# Reading a minibinder's interface with ribonuclease VapC32

Our target is the bacterial ribonuclease VapC32: MVLVDTSVWIDHLRSSNTTLTTLLNDGEAAIHPFIIGELACGNLKNRKEILSLLHALPHIDKADDDEILFFIEKHKLMGLGIGLIDIHLLASCKLGNAQLFTRDKRLRQAAEHLEVSIS

We start from this 77-residue minibinder: NYDLTEADLQPSEDDKGFSPEDKARLKEMRKELKEFQKFAREREAAGDDSAAGRRRFRRGQKKMSRLLLFMMSLQRQ

Predicted structure:
Amino acid sequence: MVLVDTSVWIDHLRSSNTTLTTLLNDGEAAIHPFIIGELACGNLKNRKEILSLLHALPHIDKADDDEILFFIEKHKLMGLGIGLIDIHLLASCKLGNAQLFTRDKRLRQAAEHLEVSIS
Amino acid sequence: NYDLTEADLQPSEDDKGFSPEDKARLKEMRKELKEFQKFAREREAAGDDSAAGRRRFRRGQKKMSRLLLFMMSLQRQ
């Protein structure tokens, strides 16, 4: 399973992303509650329907608050220029044995160090 | 993760802004996905594990991805 970051979804909304298209067609694209939340902050045509279809994708579970604080300390993720949602995605990939697909350089570098980046 | 209801696949006011061709394609793709959801529920309830049933199920799973991809392409318009 590949967790697809918001940056990739936004890229695909602007112009077709071939890798995301392949992942979706192969049933390998996963979603996360915070990625749905970030996409819901945008203007979406057919909003209810598209969010429902996103919810129907394979889910990667959200870590709880204590797991996130532990994960930050364990892996020294402070001060790297990545945000709380980014850390949630990294933690969820590690806990769920998933890979992360992102267009954000800093997030990808952190994912590579954690051995959860799509190669 | 594939638990969509028929209410989830209803047209909205945004459909009015699409071309006649896109509206017709959405209507057909929604119909096909609704029919697949019904087949999937009936297959599970009946315990159908036949090779023909598995092939039809695999073809039907792609309908959700195709509808999602098509709807994302409509965001660009």
């Amino acid at each position: 399973m590949v967790l697809v970051d918001t940056s990739v979804w936004i890229d695909h909304l602007r112009s077709s992303n071939t890798t995301l298209t392949t992942l979706l067609n192969d049933g390998e694209a996963a979603i996360h509650p915070f990625i749905i939340g970030e996409l819901a902050c945008g203007n979406l045509k057919n909003r209810k329907e598209i969010l429902s279809l996103l919810h129907a994708l394979p889910h990667i579970d959200k870590a709880d608050d204590d797991e996130i604080l532990f994960f930050i300390e364990k892996h020294k993720l402070m001060g790297l220029g990545i945000g709380l949602i980014d850390i949630h995605l990294l933690a969820s990939c590690k806990l769920g044995n998933a890979q992360l697909f992102t267009r954000d350089k800093r997030l990808r570098q952190a994912a590579e160090h954690l051995e959860v980046s799509i190669s | 993760n594939y638990d969509l209801t028929e209410a989830d696949l209803q047209p909205s006011e945004d459909d009015k802004g699409f071309s006649p061709e896109d509206k017709a394609r959405l209507k057909e793709m929604r119909k096909e996905l609704k029919e697949f959801q019904k087949f999937a529920r009936e297959r599970e309830a009946a315990g159908d594990d036949s090779a023909a049933g598995r092939r039809r199920f695999r073809r039907g799973q792609k309908k959700m991805s195709r509808l999602l991809l098509f709807m994302m392409s409509l965001q660009r318009q």

Let's get our bearings at the site. Target W9, L13, I50, L53, L54 and L57 form a hydrophobic patch, which the binder's second helix covers with L67, L68, M72 and Q75. On one side lie target H12, the R14–S16 loop, T21 and L24. On the other, target K45, N46 and E49 make a polar rim that meets the binder's opening loop and first helix.

Every structure we discuss is computed, and every gain or loss in binding is a prediction rather than a measurement. Each mutant is built on the best binder so far, which we call the baseline.

## The hydrophobic patch and its edge at H12

We begin with N1A and M72F, and in silico the mutant ties with the baseline. Binder F72 keeps methionine's contacts with target W9, H12 and L13 and also reaches I50 and L54. Position 1 only grazes the target either way. Meanwhile, binder L4 loses its packing, which may offset anything the ring adds. Neither mutation is kept.

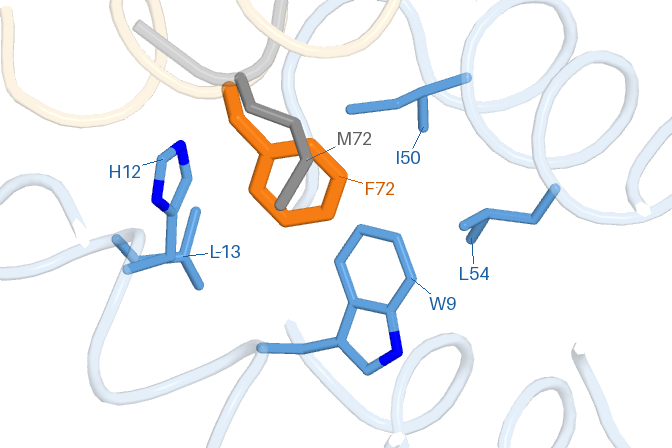
M72F among target W9, H12, L13, I50 and L54, with the old side chain gray, the new one orange and the target's residues blue. Here and below, any dashes link polar atoms that lie close in one sampled model; a bond that most other predictions lack is treated as absent in the text.

Next come R30F, L69A and M72K, which underperform in silico by a wide margin. No reliable bound arrangement emerges, so we have no new contacts to read. Chemistry suggests several causes: F30 cannot form a salt bridge with target E49, A69 offers little to target T21 and L24, and K72 brings charge to a largely hydrophobic spot. We cannot separate them.

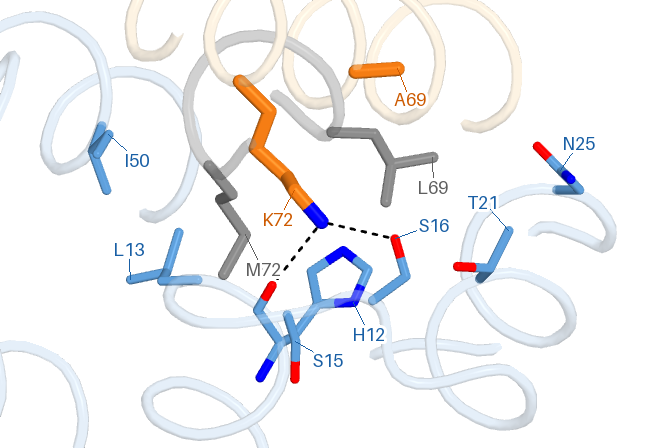
M72K and L69A, shown with target H12, L13, T21, N25 and I50.

What about L69F alone? It, too, underperforms heavily in silico. The ring retains leucine's packing against target T21 and L24 and adds H12, while binder L4 comes away from target S52 and L53. A bulky ring may fit this edge poorly, but the contacts don't explain so large a drop.

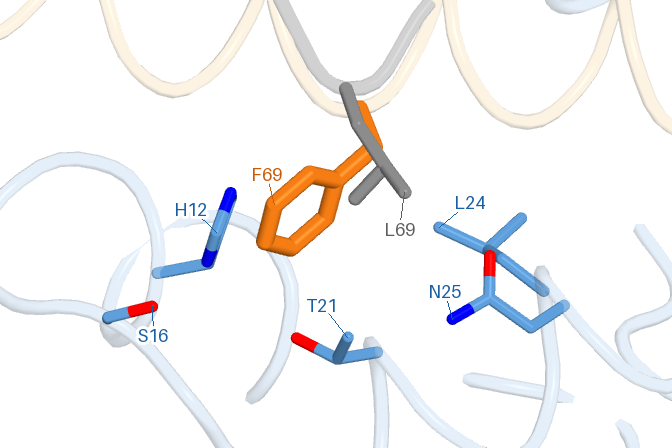
L69F beside target H12, T21, L24 and N25.

With D8N and L69N, the mutant outperforms the baseline in silico. Binder N69 still rests against target L24 and now hydrogen-bonds to H12, suggesting that a small amide suits this partly polar edge. Nearby, binder R66 and K62 pick up target N25 and D26, respectively. In the loop, N8 lies against target K48 and bonds to S52 through its own backbone. We cannot apportion the credit, and both mutations enter the new baseline.

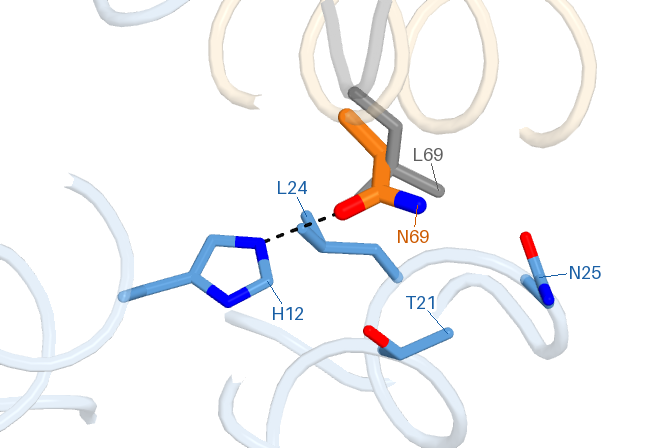
L69N beside target H12, T21, L24 and N25.

## The polar rim and the flanking loops

Now take D14F and Q75N, which leave performance in silico about where it was. Binder F14 touches target N46 but gives up the hydrogen bond to its backbone. The shorter N75 keeps a bond to the backbone of target K45 while losing L13, L44 and I50. New packing by the binder's first helix on target L53 and A56 may compensate. The baseline stands.

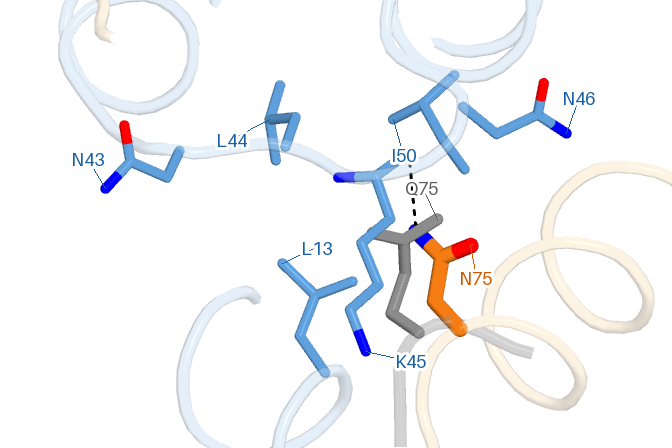
Q75N with target L13, L44, K45, N46 and I50.

The combination N1S, R66S and M72Y also matches the baseline in silico. Binder S66 still hydrogen-bonds to target N25, Y72 meets target W9, H12 and L13 just as methionine does, and S1 merely brushes target H59. The main partners are preserved, which plausibly explains the tie, and we carry nothing forward.

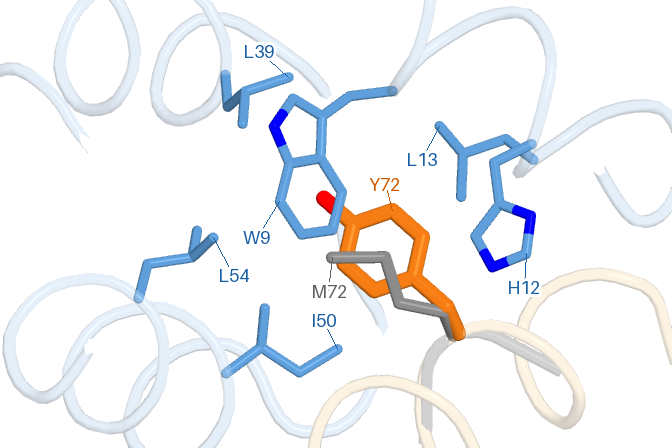
M72Y among target W9, H12, L13, I50 and L54.

At the binder's N-terminus, Y2S and L4Y make no appreciable difference in silico. Position 2 trades packing against target H55 for contact with A56 and a hydrogen bond to the backbone of L57. Binder Y4 only skims target A56, where leucine packs. This looks like an even exchange, and neither mutation stays.

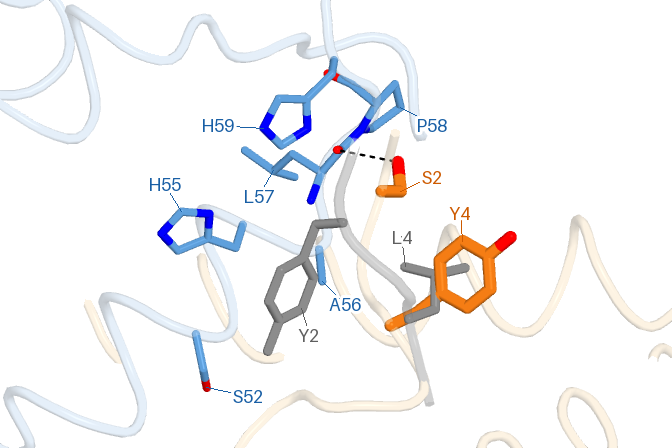
Y2S and L4Y near target H55, A56, L57 and P58.

Pair F18Y with M72E, and the mutant again performs on a par with the baseline in silico. Binder Y18 gains a hydrogen bond to target N46 and lies against K45. E72 leaves target W9 but keeps H12 and L13 and bonds to the backbone of S16. Reaching that polar loop may be how a charge is accommodated here, though the two mutations could also cancel out. We keep neither.

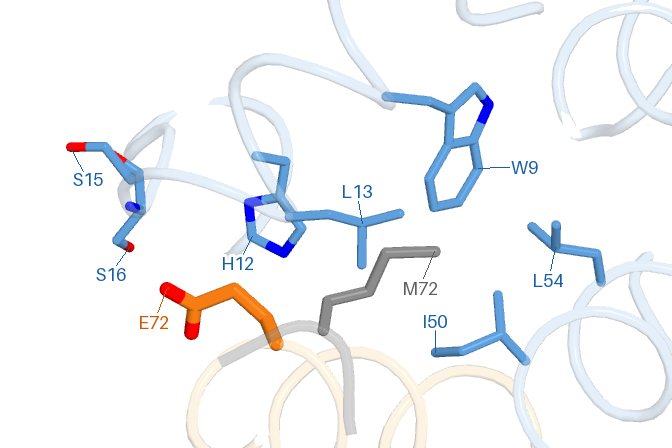
M72E with target W9, H12, L13, S15 and S16.

The single mutation R30K draws level in silico. Lysine preserves the salt bridge to target E49, even as the binder shifts and its first helix gains contacts at the loop's expense. Either positive side chain appears to serve, and the baseline retains arginine.

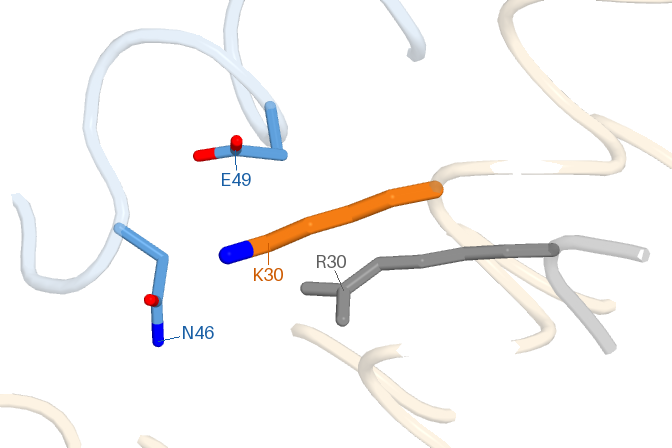
R30K beside target N46 and E49.

At the C-terminus we have L74E, R76Y and Q77W, and this mutant underperforms in silico. In the baseline, R76 hydrogen-bonds to both the backbone and side chain of target H12 and lies along R14, S15 and S16. Tyrosine makes only glancing contact with target L13 and R14. Neither E74 nor W77 finds a lasting partner, and the binder moves. Losing the arginine's network is a likely cause, although it isn't isolated.

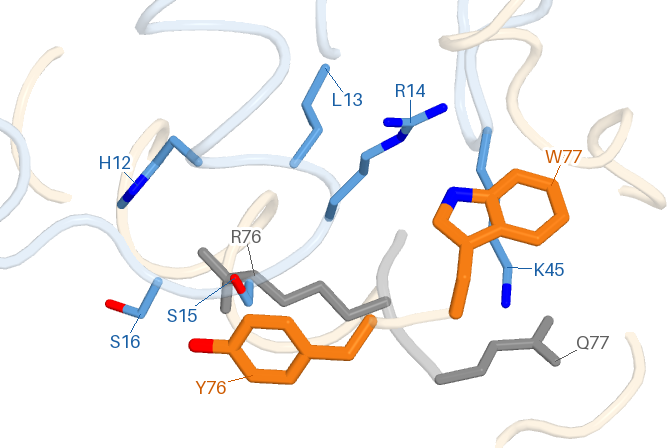
R76Y and Q77W with target H12, R14, S15, S16 and K45.

## Around I50 and the surface from L24 to L57

Consider Q75L by itself: it outperforms the baseline in silico. Leucine gives up glutamine's hydrogen bond to the backbone of target K45 and packs against L13, K45, N46 and I50. Contacts elsewhere rearrange too, with binder M29 meeting target E49. The likely lesson is that a nonpolar side chain sits more comfortably against target L13 and I50, since burying an amide costs it its interactions with water. L75 joins the baseline.

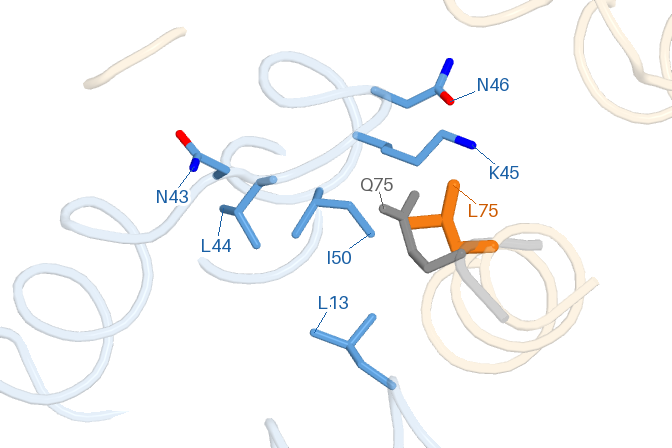
Q75L among target L13, K45, N46 and I50.

Adding A40R and M72F produces a tie in silico. Binder R40 reaches the backbone of target H55 with a hydrogen bond, where alanine has no consistent partner, and F72 adds target I50 to methionine's contacts. The extra contacts bring no clear predicted benefit, so the baseline is unchanged.

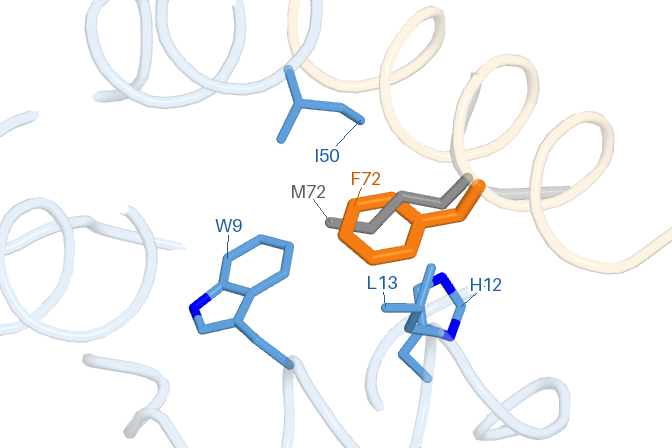
M72F with target W9, H12, L13 and I50.

A mutant carrying F18Y and S65Q underperforms severely in silico. Binder Y18 hydrogen-bonds to target N46. Q65 replaces serine's bond to the backbone of target L24 with bonds to the backbones of G27, E28 and A29, plus fresh packing. Yet binder D15, M29 and L33 lose contacts elsewhere. Perhaps the longer side chain at 65 disturbs how the binder sits, though this pair cannot prove it.

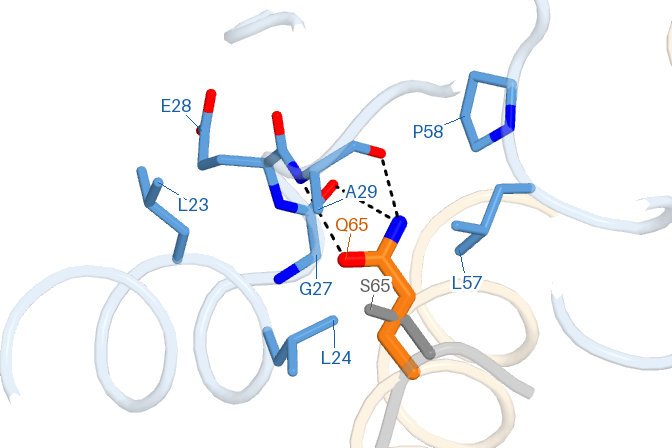
S65Q beside target L24, G27, E28, A29 and L57.

Then come L9Y, S65L and L75T, which also underperform greatly in silico. Binder Y9 gains target E49 and L53. L65 packs against target L24 and L57 without serine's hydrogen bond, and T75 retains only target K45. Binder D14 and D15 both lose their bonds to target N46. Enlarging position 65 is again a suspect, but so are the lost packing at 75 and the rearranged loop.

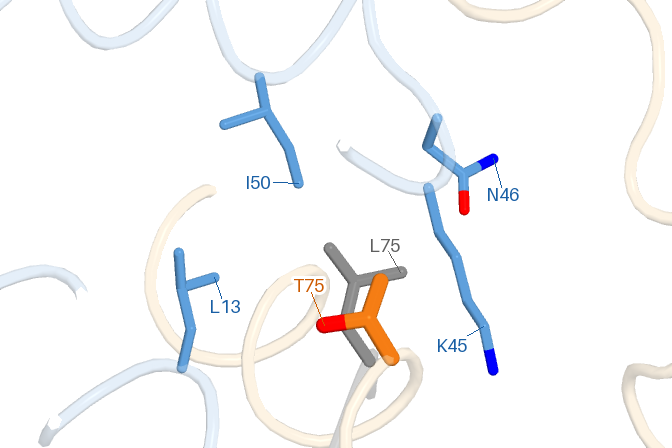
L75T with target L13, K45, N46 and I50.

## From H55 across to W9 and K48

On its own, A40R performs much like the baseline in silico. The arginine again bonds to the backbone of target H55. A peripheral hydrogen bond competes with water and restrains a flexible side chain, which may leave little net gain. Alanine stays.

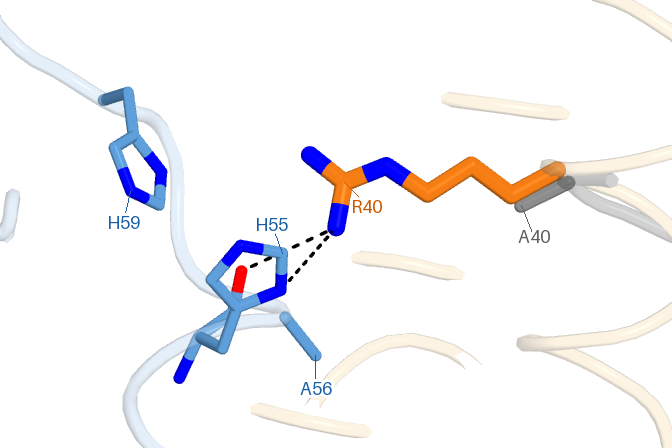
A40R near target H55, A56 and H59.

Together, D15N, F36Y and R76I underperform in silico. Binder N15 loses the hydrogen bond to target N46, while Y36 rests on target A56 as phenylalanine does. I76 still touches target H12, S15 and S16, but its side chain cannot hydrogen-bond, and binder N69 loses its bond to H12 as well. The missing polar interactions probably matter, though we can't blame one mutation.

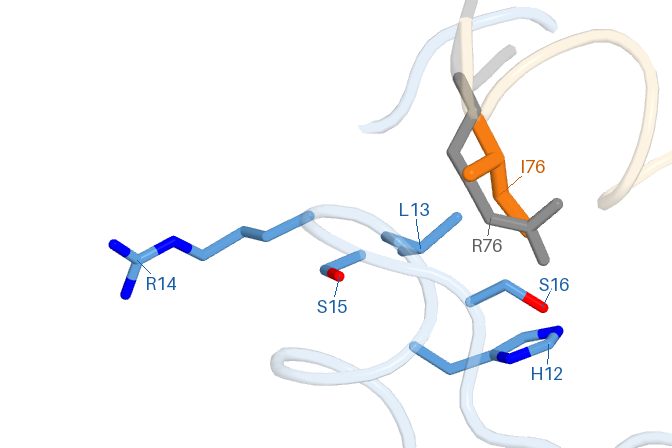
R76I alongside target H12, L13, R14, S15 and S16.

How does M72F fare alone? In silico it neither outperforms nor underperforms the baseline. The ring keeps target W9, H12 and L13 and adds I50, with no other contacts changing. Methionine apparently fills this spot well enough, and the baseline holds.

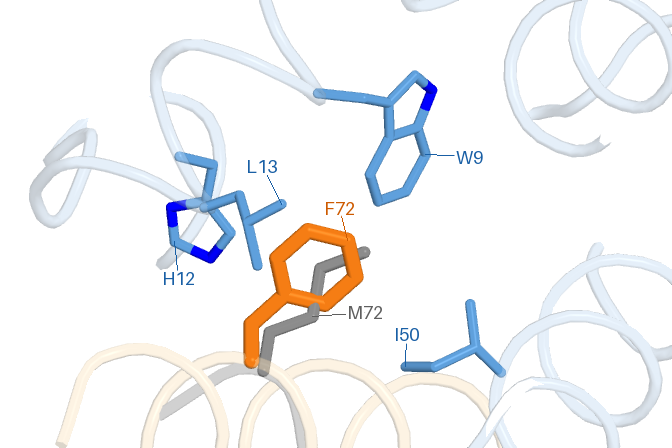
M72F against target W9, H12, L13 and I50.

Now combine N8D, F18Y and M72F, and the mutant outperforms the baseline in silico. Restoring aspartate at binder position 8 turns a faint contact with target K48 into a salt bridge. Y18 packs against target K45 and hydrogen-bonds to N46, F72 reaches target I50, and binder Y2 gains target L51 and S52. Because M72F alone is neutral, the loop mutations probably contribute, separately or in concert with it. All three are kept.

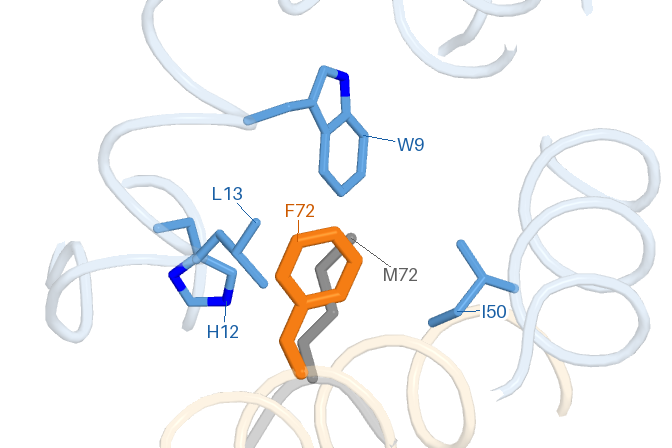
M72F amid target W9, H12, L13 and I50.

## The whole interface

That mutant is our best design, and it far outperforms the starting binder in silico: NYDLTEADLQPSEDDKGYSPEDKARLKEMRKELKEFQKFAREREAAGDDSAAGRRRFRRGQKKMSRLLNFMFSLLRQ

It carries F18Y, L69N, M72F and Q75L, with position 8 back at its original aspartate.

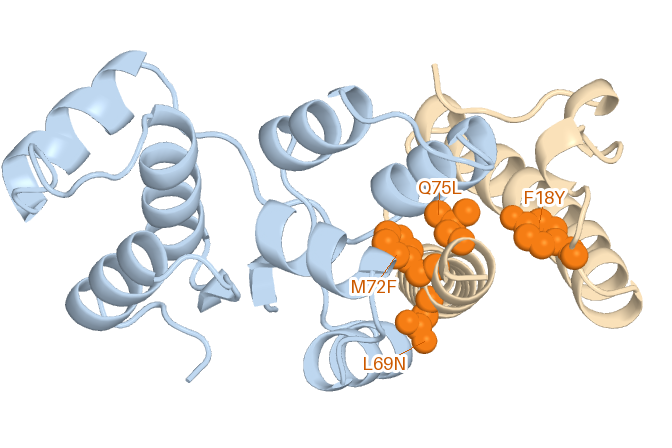
The final complex, with the target pale blue, the binder pale orange and the side chains that differ from the start as orange spheres.

So what does VapC32 want from a binder? The predictions favor a helix that lays nonpolar side chains across its hydrophobic patch. Binder M64, L67, L68 and M71 supply much of that surface, although no mutant tests them. Leucine at 75, against target L13 and I50, is the one improvement we can assign to a single mutation. At 72, methionine and phenylalanine do about equally well.

Around that core, the predictions favor well-placed polar groups. Toward target L24 and H12, that means a small serine at binder 65, asparagine at 69 and arginine at 76. At the opposite rim, it means a positive residue at 30 for target E49, aspartate at 8 for target K48, and hydrogen-bonding side chains at 14, 15 and 18 for target N46. Most of these preferences are inferred from combined mutations, and the bond at 14 appears dispensable.

The predictions argue against phenylalanine at 69 and, less directly, against larger side chains at 65 or replacements at 76 that lose the bonds to target H12. They also give us little reason to chase peripheral contacts for their own sake, since an added hydrogen bond like the one from position 40 can leave predicted binding unchanged.